# Reshaping a minibinder against an IrrE N-terminal-like domain

We started with a helical minibinder of 64 residues, modelled against an IrrE N-terminal-like domain-containing protein from Pseudomonadota.

Target: MNYSAPSPCGLPKAVVDKFASDVAAHFGYQPGDELSSIVAKLGGRILSQNILDFGRFSSGSIRIEREGSFEILLASHTGRLRDRFTIAHELGHYFLHFIYAKRNGAQIERMEALRYGSGQVEWEANWFAAGFLMPASAFREAHASMSGSIARVADRFGVSSEAANIRAQYLGLAA

Starting binder: MPDYDDIEALLKTFDNREDKLLALLFIAAAEADPEAAERFMKFLKNGKNPEDIEKVKKFLKKKR

A model of the two together, with the target as the first chain:
Amino acid sequence: MNYSAPSPCGLPKAVVDKFASDVAAHFGYQPGDELSSIVAKLGGRILSQNILDFGRFSSGSIRIEREGSFEILLASHTGRLRDRFTIAHELGHYFLHFIYAKRNGAQIERMEALRYGSGQVEWEANWFAAGFLMPASAFREAHASMSGSIARVADRFGVSSEAANIRAQYLGLAA
Amino acid sequence: MPDYDDIEALLKTFDNREDKLLALLFIAAAEADPEAAERFMKFLKNGKNPEDIEKVKKFLKKKR
């Protein structure tokens, strides 16, 4: 019953970003859409951690089985926007650290992302989440049409104002 | 910027989800970092049919 930990995929940020946006488009994701249907389409499901499971501190994890089915575990008291980013983050582990890694020669049967993980593996999953939820072209168009209002853009994409502001900065958009 | 209708037509020629996702990755790399795309093609160890890789290369050439 051994689950491998994820290893960095080594893809450049710009590649991960564009790939995440293309994946979102391929599965028909529109800004602000619910993520549960995409997770189900991929063979996964979303579970809430029971508060009585005291001793877990991370706000999410993913466990992927040999046949490719998976479970995303959300913390029980996180808000909707936090949960959306967490789900997209865990999909980053699915696409980059399981699917791509196996096709790139990794010997992975079952994988579980660390609840307390840090470093490049987590940066890569965050890059994926940002590109998935906030595709660069759609984000630029919304930012322009909304006169640079971070609050309105954040609402459109179903993300926090902090996430939208970070995205605008990375895309070189004026505040 | 790629035309997603053209990308979807290309992806329909692949047999499974993993091959489609790999094709999307190559397209993303070629657009965002062409040097990285070349490196990653050279480092693929498993699974890719040379004809599948050639389909993606021809697709990318047409878009330019």
């Amino acid at each position: 019953m051994n689950y491998s930990a994820p290893s960095p995929c080594g893809l450049p940020k710009a590649v991960v970003d564009k790939f995440a946006s293309d994946v979102a488009a391929h599965f028909g994701y529109q800004p602000g859409d619910e993520l549960s249907s995409i997770v189900a389409k991929l063979g996964g499901r979303i579970l809430s951690q029971n508060i009585l499971d005291f001793g877990r501190f991370s706000s999410g994890s993913i466990r992927i089985e040999r046949e490719g089915s998976f479970e995303i575990l959300l913390a029980s008291h996180t808000g909707r926007l936090r949960d959306r980013f967490t789900i997209a983050h865990e999909l980053g582990h699915y696409f980059l650290h399981f699917i791509y890694a196996k096709r790139n020669g990794a010997q992975i049967e079952r994988m579980e992302a660390l609840r307390y993980g840090s470093g490049q593996v987590e940066w890569e999953a965050n890059w994926f989440a940002a590109g998935f939820l906030m595709p660069a072209s759609a984000f630029r168009e919304a930012h322009a049409s909304m006169s640079g209002s971070i609050a309105r853009v954040a609402d459109r994409f179903g993300v926090s104002s902090e996430a939208a502001n970070i995205r605008a900065q990375y895309l070189g958009l004026a505040a | 910027m790629p035309d997603y209708d053209d990308i979807e037509a290309l992806l329909k020629t692949f047999d499974n989800r993993e091959d489609k996702l790999l094709a999307l990755l190559f397209i993303a790399a070629a657009e965002a970092d062409p040097e990285a795309a070349e490196r990653f093609m050279k480092f693929l160890k498993n699974g890719k049919n040379p004809e599948d890789i050639e389909k993606v290369k021809k697709f990318l050439k047409k878009k330019r």

The binder's second helix made most of the contacts. Its Leu21, Leu24 and Leu25 covered a hydrophobic patch around the target's Phe19, Phe95 and Tyr100, while its Glu18 and Asp19 paired with the target's Arg103. The first helix lay against the target's Asp22 and His26.

All structures and binding outcomes here were predicted from modelled complexes, not measured. Each variant was built on the best design so far, the reference, and compared with it.

## The second helix and its flanks

We began with three binder mutations: tyrosine 4 to phenylalanine, leucine 24 to methionine and phenylalanine 40 to aspartate. Tyr4 had hydrogen-bonded to target Asp22, Leu24 had lain against target Phe19, Asp22, Val23 and His26, and Phe40 had grazed target Tyr100. Predicted affinity decreased. Met24 kept those partners, but positions 4 and 40 made no lasting contact, and the blame could not be apportioned.

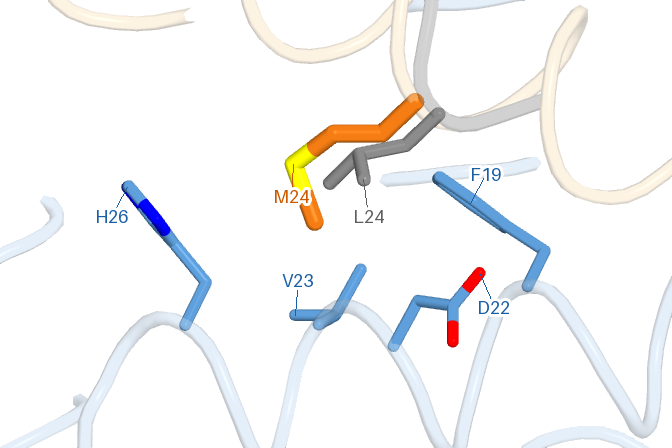
Leucine 24 to methionine beside target Phe19, Asp22, Val23 and His26, with the old side chain gray, the new one orange and target residues blue. Only one of the repeated predictions is pictured each time, with dashes for its possible hydrogen bonds; the text follows the consensus of the predictions, so the two can differ.

Next came glycine 47 to asparagine, at a loop position with no regular target contact. Predicted affinity held steady. The asparagine only brushed target Arg103, probably too lightly to matter.

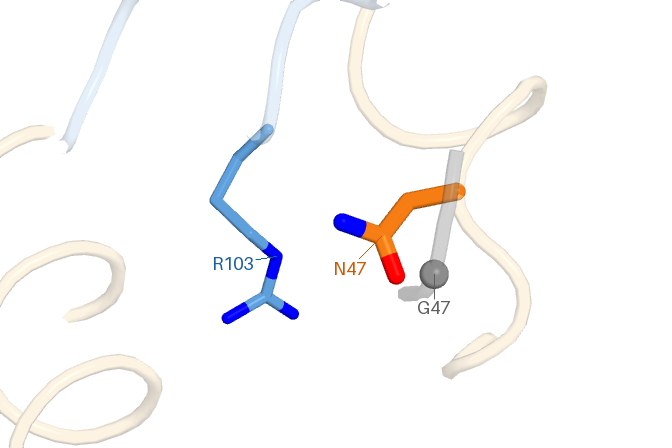
Glycine 47 to asparagine near target Arg103.

Changing glutamate 31 to tryptophan replaced a residue that formed a salt bridge with target Lys18. This variant was predicted to bind worse. The ring rested on the lysine but apparently could not compensate for the lost charge pair.

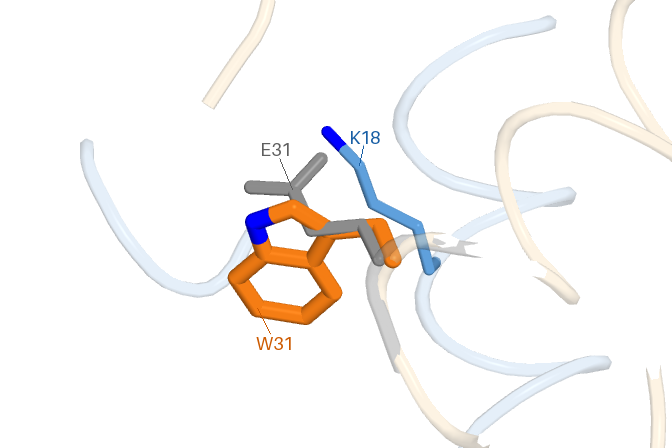
Glutamate 31 to tryptophan beside target Lys18.

Alanine 32 to glycine removed a methyl group that touched target Ala14 and Val15. Predicted affinity fell sharply, and the binder had no reliable placement. Glycine offers no side chain and tends to destabilize helices, and either could have contributed.

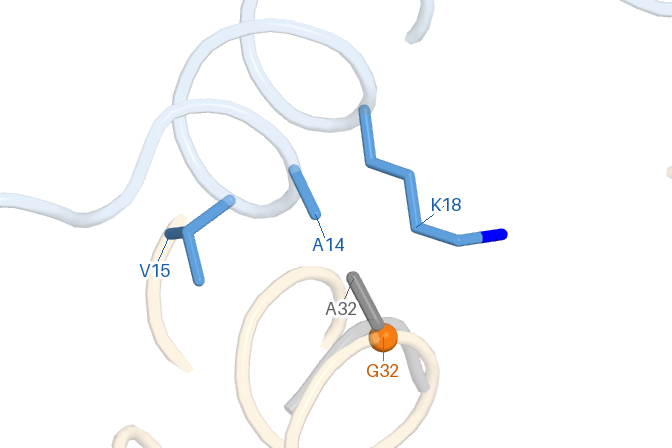
Alanine 32 to glycine, with target Ala14, Val15 and Lys18.

We then combined glutamate 8 to methionine, aspartate 19 to threonine and aspartate 33 to asparagine. The old residues had, respectively, hydrogen-bonded to target His26, paired with target Arg103 and skimmed target Pro12 and Val15. The variant scored far below the reference, and its position on the target was uncertain. Losing two polar anchors together was a plausible cause.

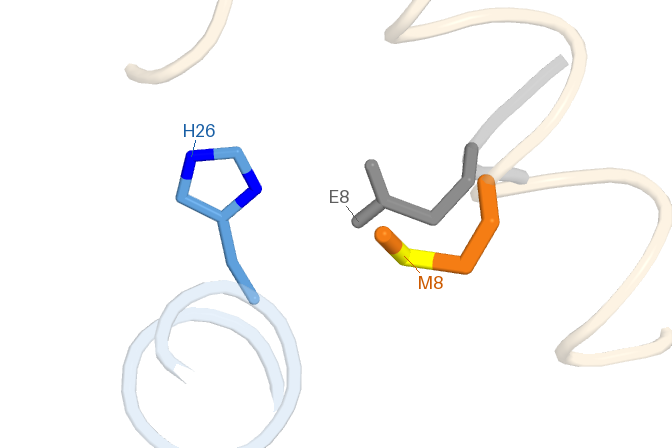
Glutamate 8 to methionine, with target His26.

Alanine 28 to serine added a hydroxyl to a residue nestled against target Lys18 and Phe19. It was predicted to boost binding, and this became the reference. Serine kept both contacts and hydrogen-bonded to target Asp22, suggesting that a small donor suited the spot.

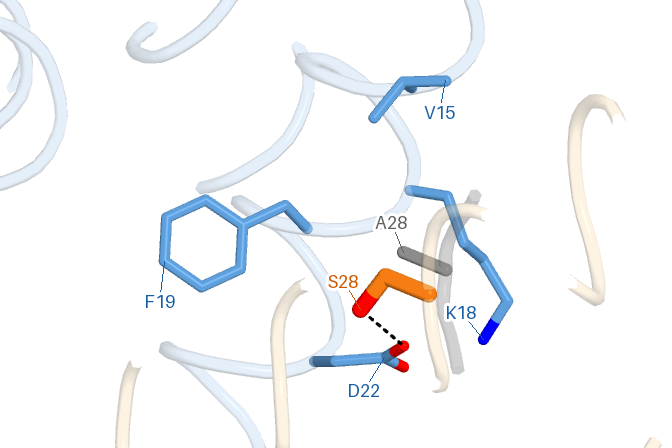
Alanine 28 to serine among target Val15, Lys18, Phe19 and Asp22.

In the third helix, phenylalanine 43 to histidine altered a residue just within reach of target Asn104. Predicted affinity increased, so the histidine was carried forward. Its own contact stayed marginal, and although binder Asn49 gained a hydrogen bond to target Arg103, the cause remained unclear.

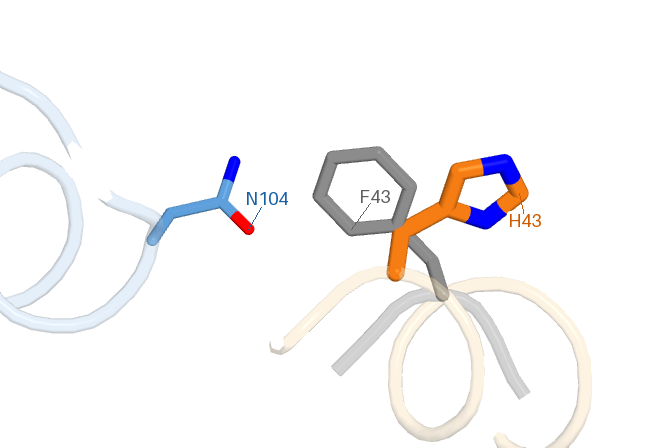
Phenylalanine 43 to histidine near target Asn104.

## Around the target's His26 and the hydrophobic patch

The next variant joined leucine 11 to asparagine, arginine 17 to glutamate and alanine 36 to tryptophan. Leu11 had leaned on target His26, and Ala36 on target Pro12. Arg17 had hydrogen-bonded to target Tyr94 and the backbone of Lys41 and Leu42. The variant was predicted to bind much worse. Trp36 widened its contacts, but Glu17 traded that network for a bond to target His26, and the first helix lost its hydrogen bonds to the target. Those losses probably outweighed the added packing.

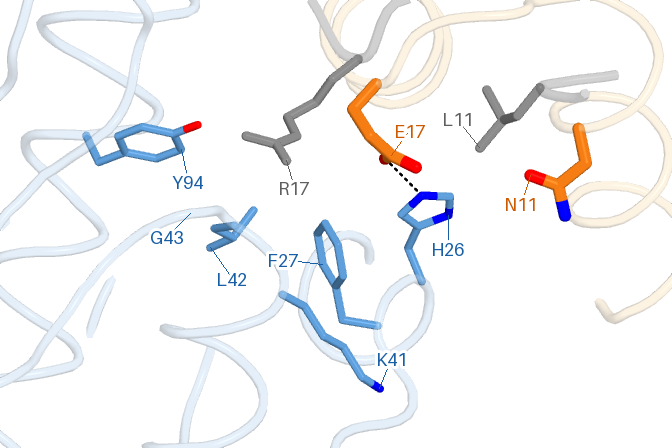
Arginine 17 to glutamate and leucine 11 to asparagine, with target His26, Lys41, Leu42 and Tyr94.

Leucine 21 to phenylalanine came with alanine 32 to valine and aspartate 52 to valine. Leu21 had touched target Phe95 and Ile99, Ala32 had met target Ala14, Val15 and Lys18, and Asp52 had barely reached target Arg103. This variant scored above the reference and replaced it. Phe21 spread across target Val23, His26, Phe27, Leu42 and Phe95, while both valines kept their predecessors' contacts. Fuller packing at position 21 was an attractive explanation, though no variant isolated it.

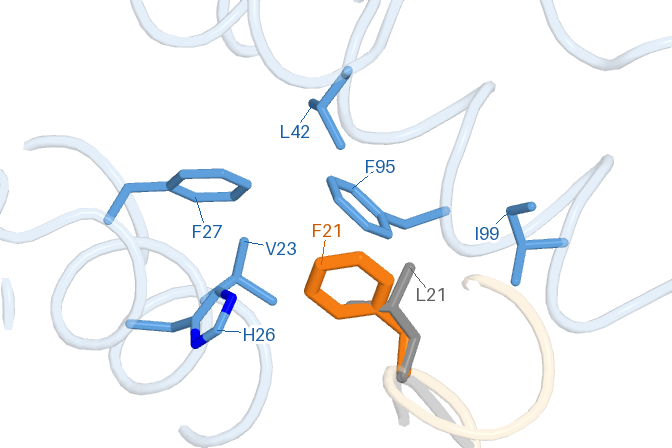
Leucine 21 to phenylalanine among target Val23, His26, Phe27, Leu42, Phe95 and Ile99.

With leucine 24 to isoleucine, we reshaped a side chain lying on target Phe19, Asp22 and Val23. The variant scored level with the reference and was not kept. Isoleucine exchanged target Val23 for His26, apparently an even trade.

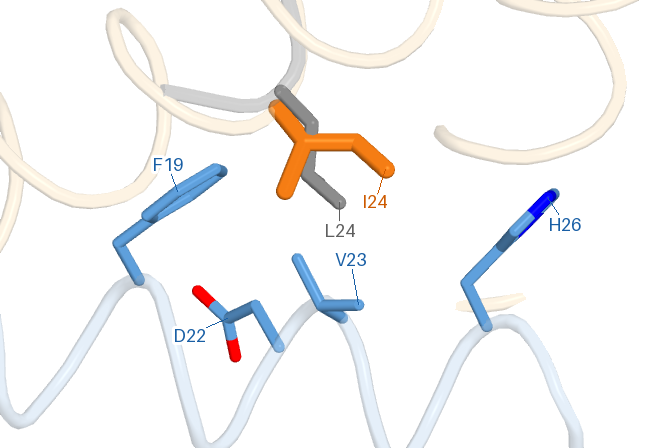
Leucine 24 to isoleucine beside target Phe19, Asp22, Val23 and His26.

## The chain termini

Arginine 64 to lysine changed the binder's C-terminal residue, which sat clear of the target. Predicted affinity was essentially unchanged. Lysine kept the charge and likewise stayed off the interface.

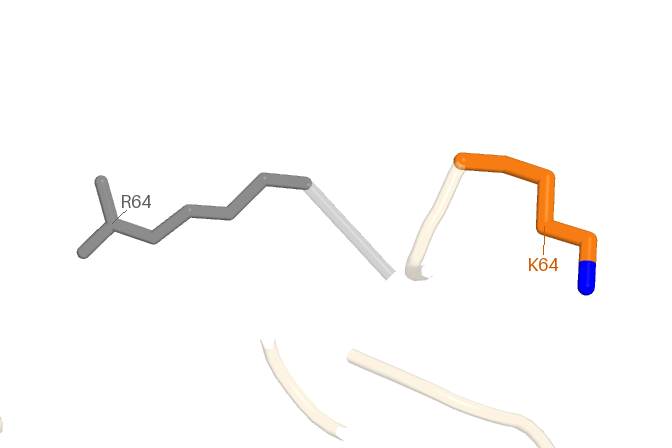
Arginine 64 to lysine, with the old binder laid onto the new pose and no target residue close enough to draw.

Tyrosine 4 to glutamine replaced a residue that bonded to target Asp22 and rested on target Ala25. The variant was predicted to bind about as well, and the reference stayed. Glutamine merely grazed target Ala25 and His26, so the tyrosine's hydrogen bond seemed dispensable here.

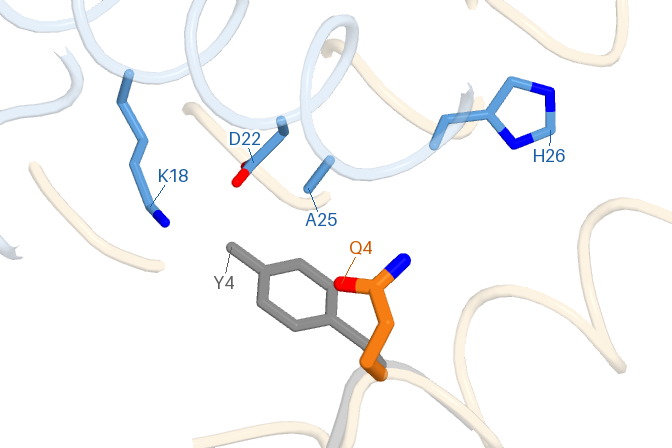
Tyrosine 4 to glutamine near target Lys18, Asp22, Ala25 and His26.

## Along the target helix from Ala14 to His26

Glutamate 18 to proline was combined with leucine 24 to methionine and phenylalanine 40 to aspartate. Glu18 had paired with target Lys102 and Arg103, Leu24 had covered target Phe19, Asp22 and Val23, and Phe40 now lay on target Leu11, Pro12 and Val15. Together they were predicted to diminish binding. Met24 added target His26, but Pro18 touched only target Ile99 and Asp40 made no lasting contact. Lost salt bridges and lost hydrophobic packing may both have mattered.

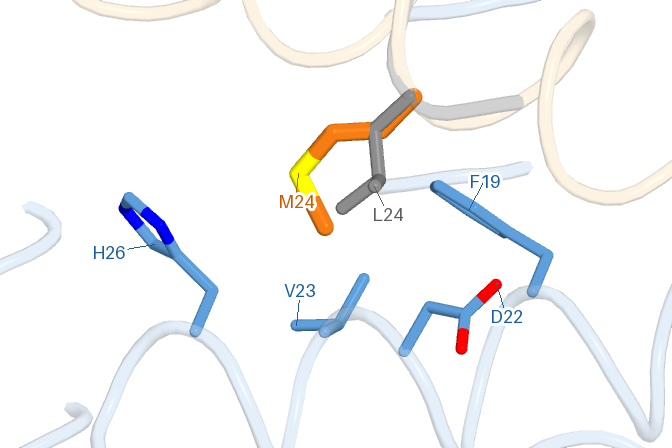
Leucine 24 to methionine, with target Phe19, Asp22, Val23 and His26.

Valine 32 to phenylalanine enlarged the residue facing target Ala14, Val15 and Lys18. Predicted affinity decreased. The ring reached target Pro12 and left Lys18, while binder Phe40 lost its hold on target Pro12 and Val15. Given the glycine result, this site seemed to need a side chain, but a compact one.

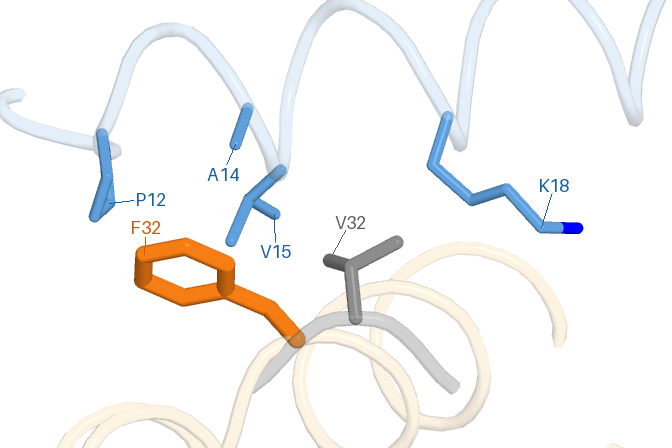
Valine 32 to phenylalanine among target Pro12, Ala14, Val15 and Lys18.

Another variant carried leucine 11 to asparagine, lysine 20 to leucine and alanine 29 to methionine. Leu11 and Lys20 had skimmed target His26, and Ala29 had touched target Val15. It scored below the reference. Leu20 settled onto target His26 and Met29 stayed on target Val15, but the first helix lost its hydrogen bonds to the target. That had also happened in the other Asn11 variant, casting suspicion on this shared mutation without proving it responsible.

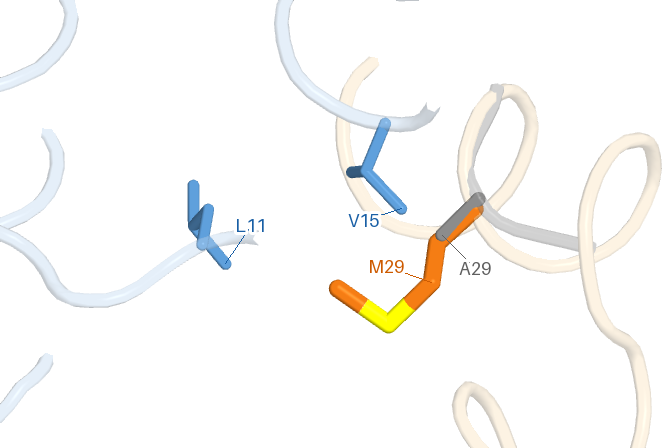
Alanine 29 to methionine beside target Leu11 and Val15.

Serine 28 to asparagine lengthened the residue that bonded to target Asp22 between Lys18 and Phe19. The variant was predicted to bind worse. Asparagine retained all three partners, but neighbouring contacts shifted, and binder Phe21 left target Leu42. The amide was probably too bulky.

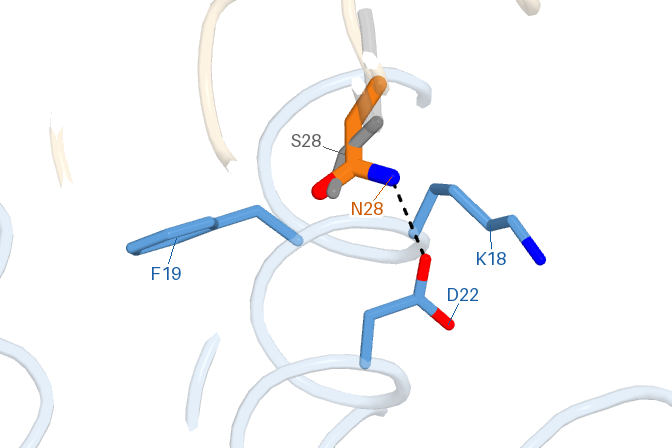
Serine 28 to asparagine beside target Lys18, Phe19 and Asp22.

We also combined alanine 29 to tyrosine, lysine 48 to leucine and asparagine 49 to threonine. Ala29 had touched target Val15, Lys48 had brushed target Arg103, and Asn49 had bonded to that arginine's backbone. Predicted affinity barely moved, and the reference stood. Tyr29 added target Leu11 and Pro12, and Leu48 met target Arg103. However, the backbone bond disappeared and binder Phe40 left target Pro12 and Val15, so gains and losses may have cancelled.

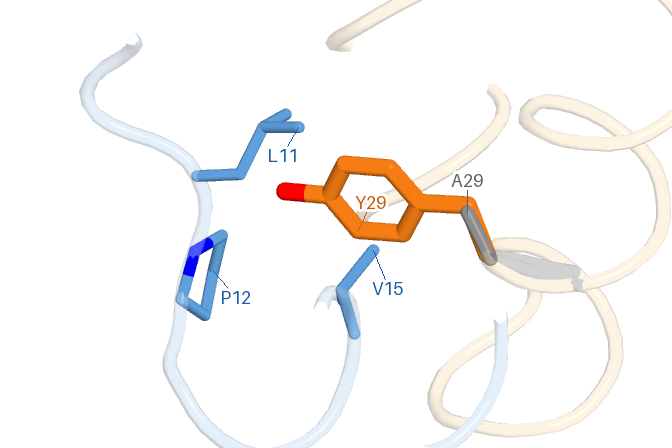
Alanine 29 to tyrosine beside target Leu11, Pro12 and Val15.

Serine 28 to glutamate replaced the hydroxyl bonded to target Asp22 with a carboxylate. Predicted affinity dropped steeply. The hydrogen bond and the contact with target Phe19 vanished, and two negative charges sat close together. Repulsion probably compounded the crowding suspected with asparagine.

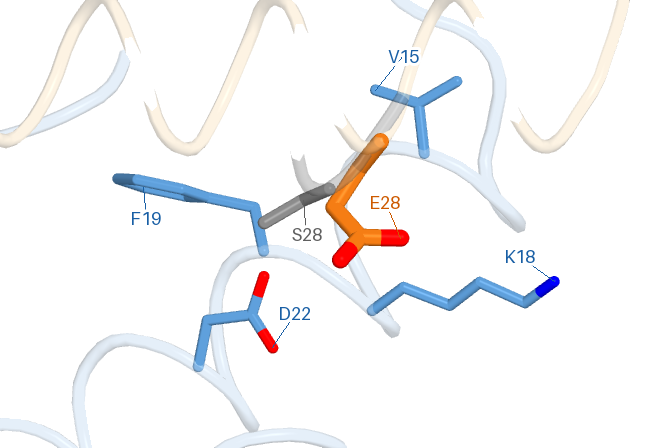
Serine 28 to glutamate among target Val15, Lys18, Phe19 and Asp22.

## What the target asks of a binder

The best design carried five mutations: leucine 21 to phenylalanine, alanine 28 to serine, alanine 32 to valine, phenylalanine 43 to histidine and aspartate 52 to valine.

Its sequence: MPDYDDIEALLKTFDNREDKFLALLFISAAEVDPEAAERFMKHLKNGKNPEVIEKVKKFLKKKR

It was predicted to bind far better than the starting design, with a confidently modelled interface in which binder His43 hydrogen-bonded to target Asn104.

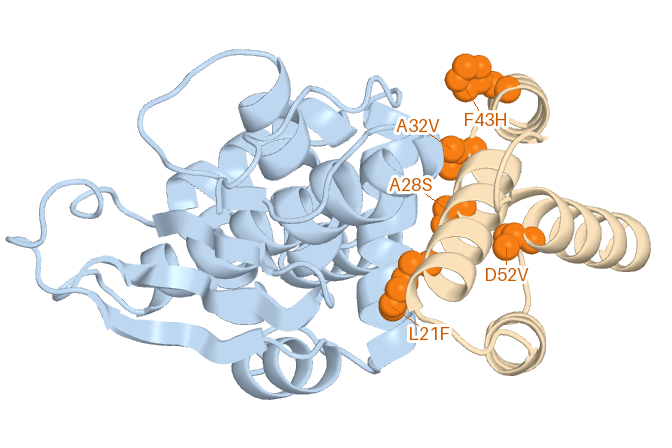
The whole final complex, with the target pale blue, the binder pale orange and side chains that differ from the start as orange spheres.

The predictions favored a hydrophobic second helix, with leucine or isoleucine at binder position 24 over target Phe19. The best design also had an aromatic ring at 21 near target Phe95, leucine at 25, and phenylalanine at 40 against target Val15. Position 28 called for a small hydrogen-bond donor facing target Asp22, and position 32 for a compact nonpolar side chain.

Around that core, the predictions favored glutamate at binder position 31 beside target Lys18. Evidence from combined mutations also supported keeping acids at 18 and 19 near target Arg103, glutamate at 8 by target His26, leucine at 11, and arginine at 17 against the target backbone. The substitutions to avoid were glycine or phenylalanine at 32, tryptophan at 31, and a larger side chain at 28, especially an acidic one.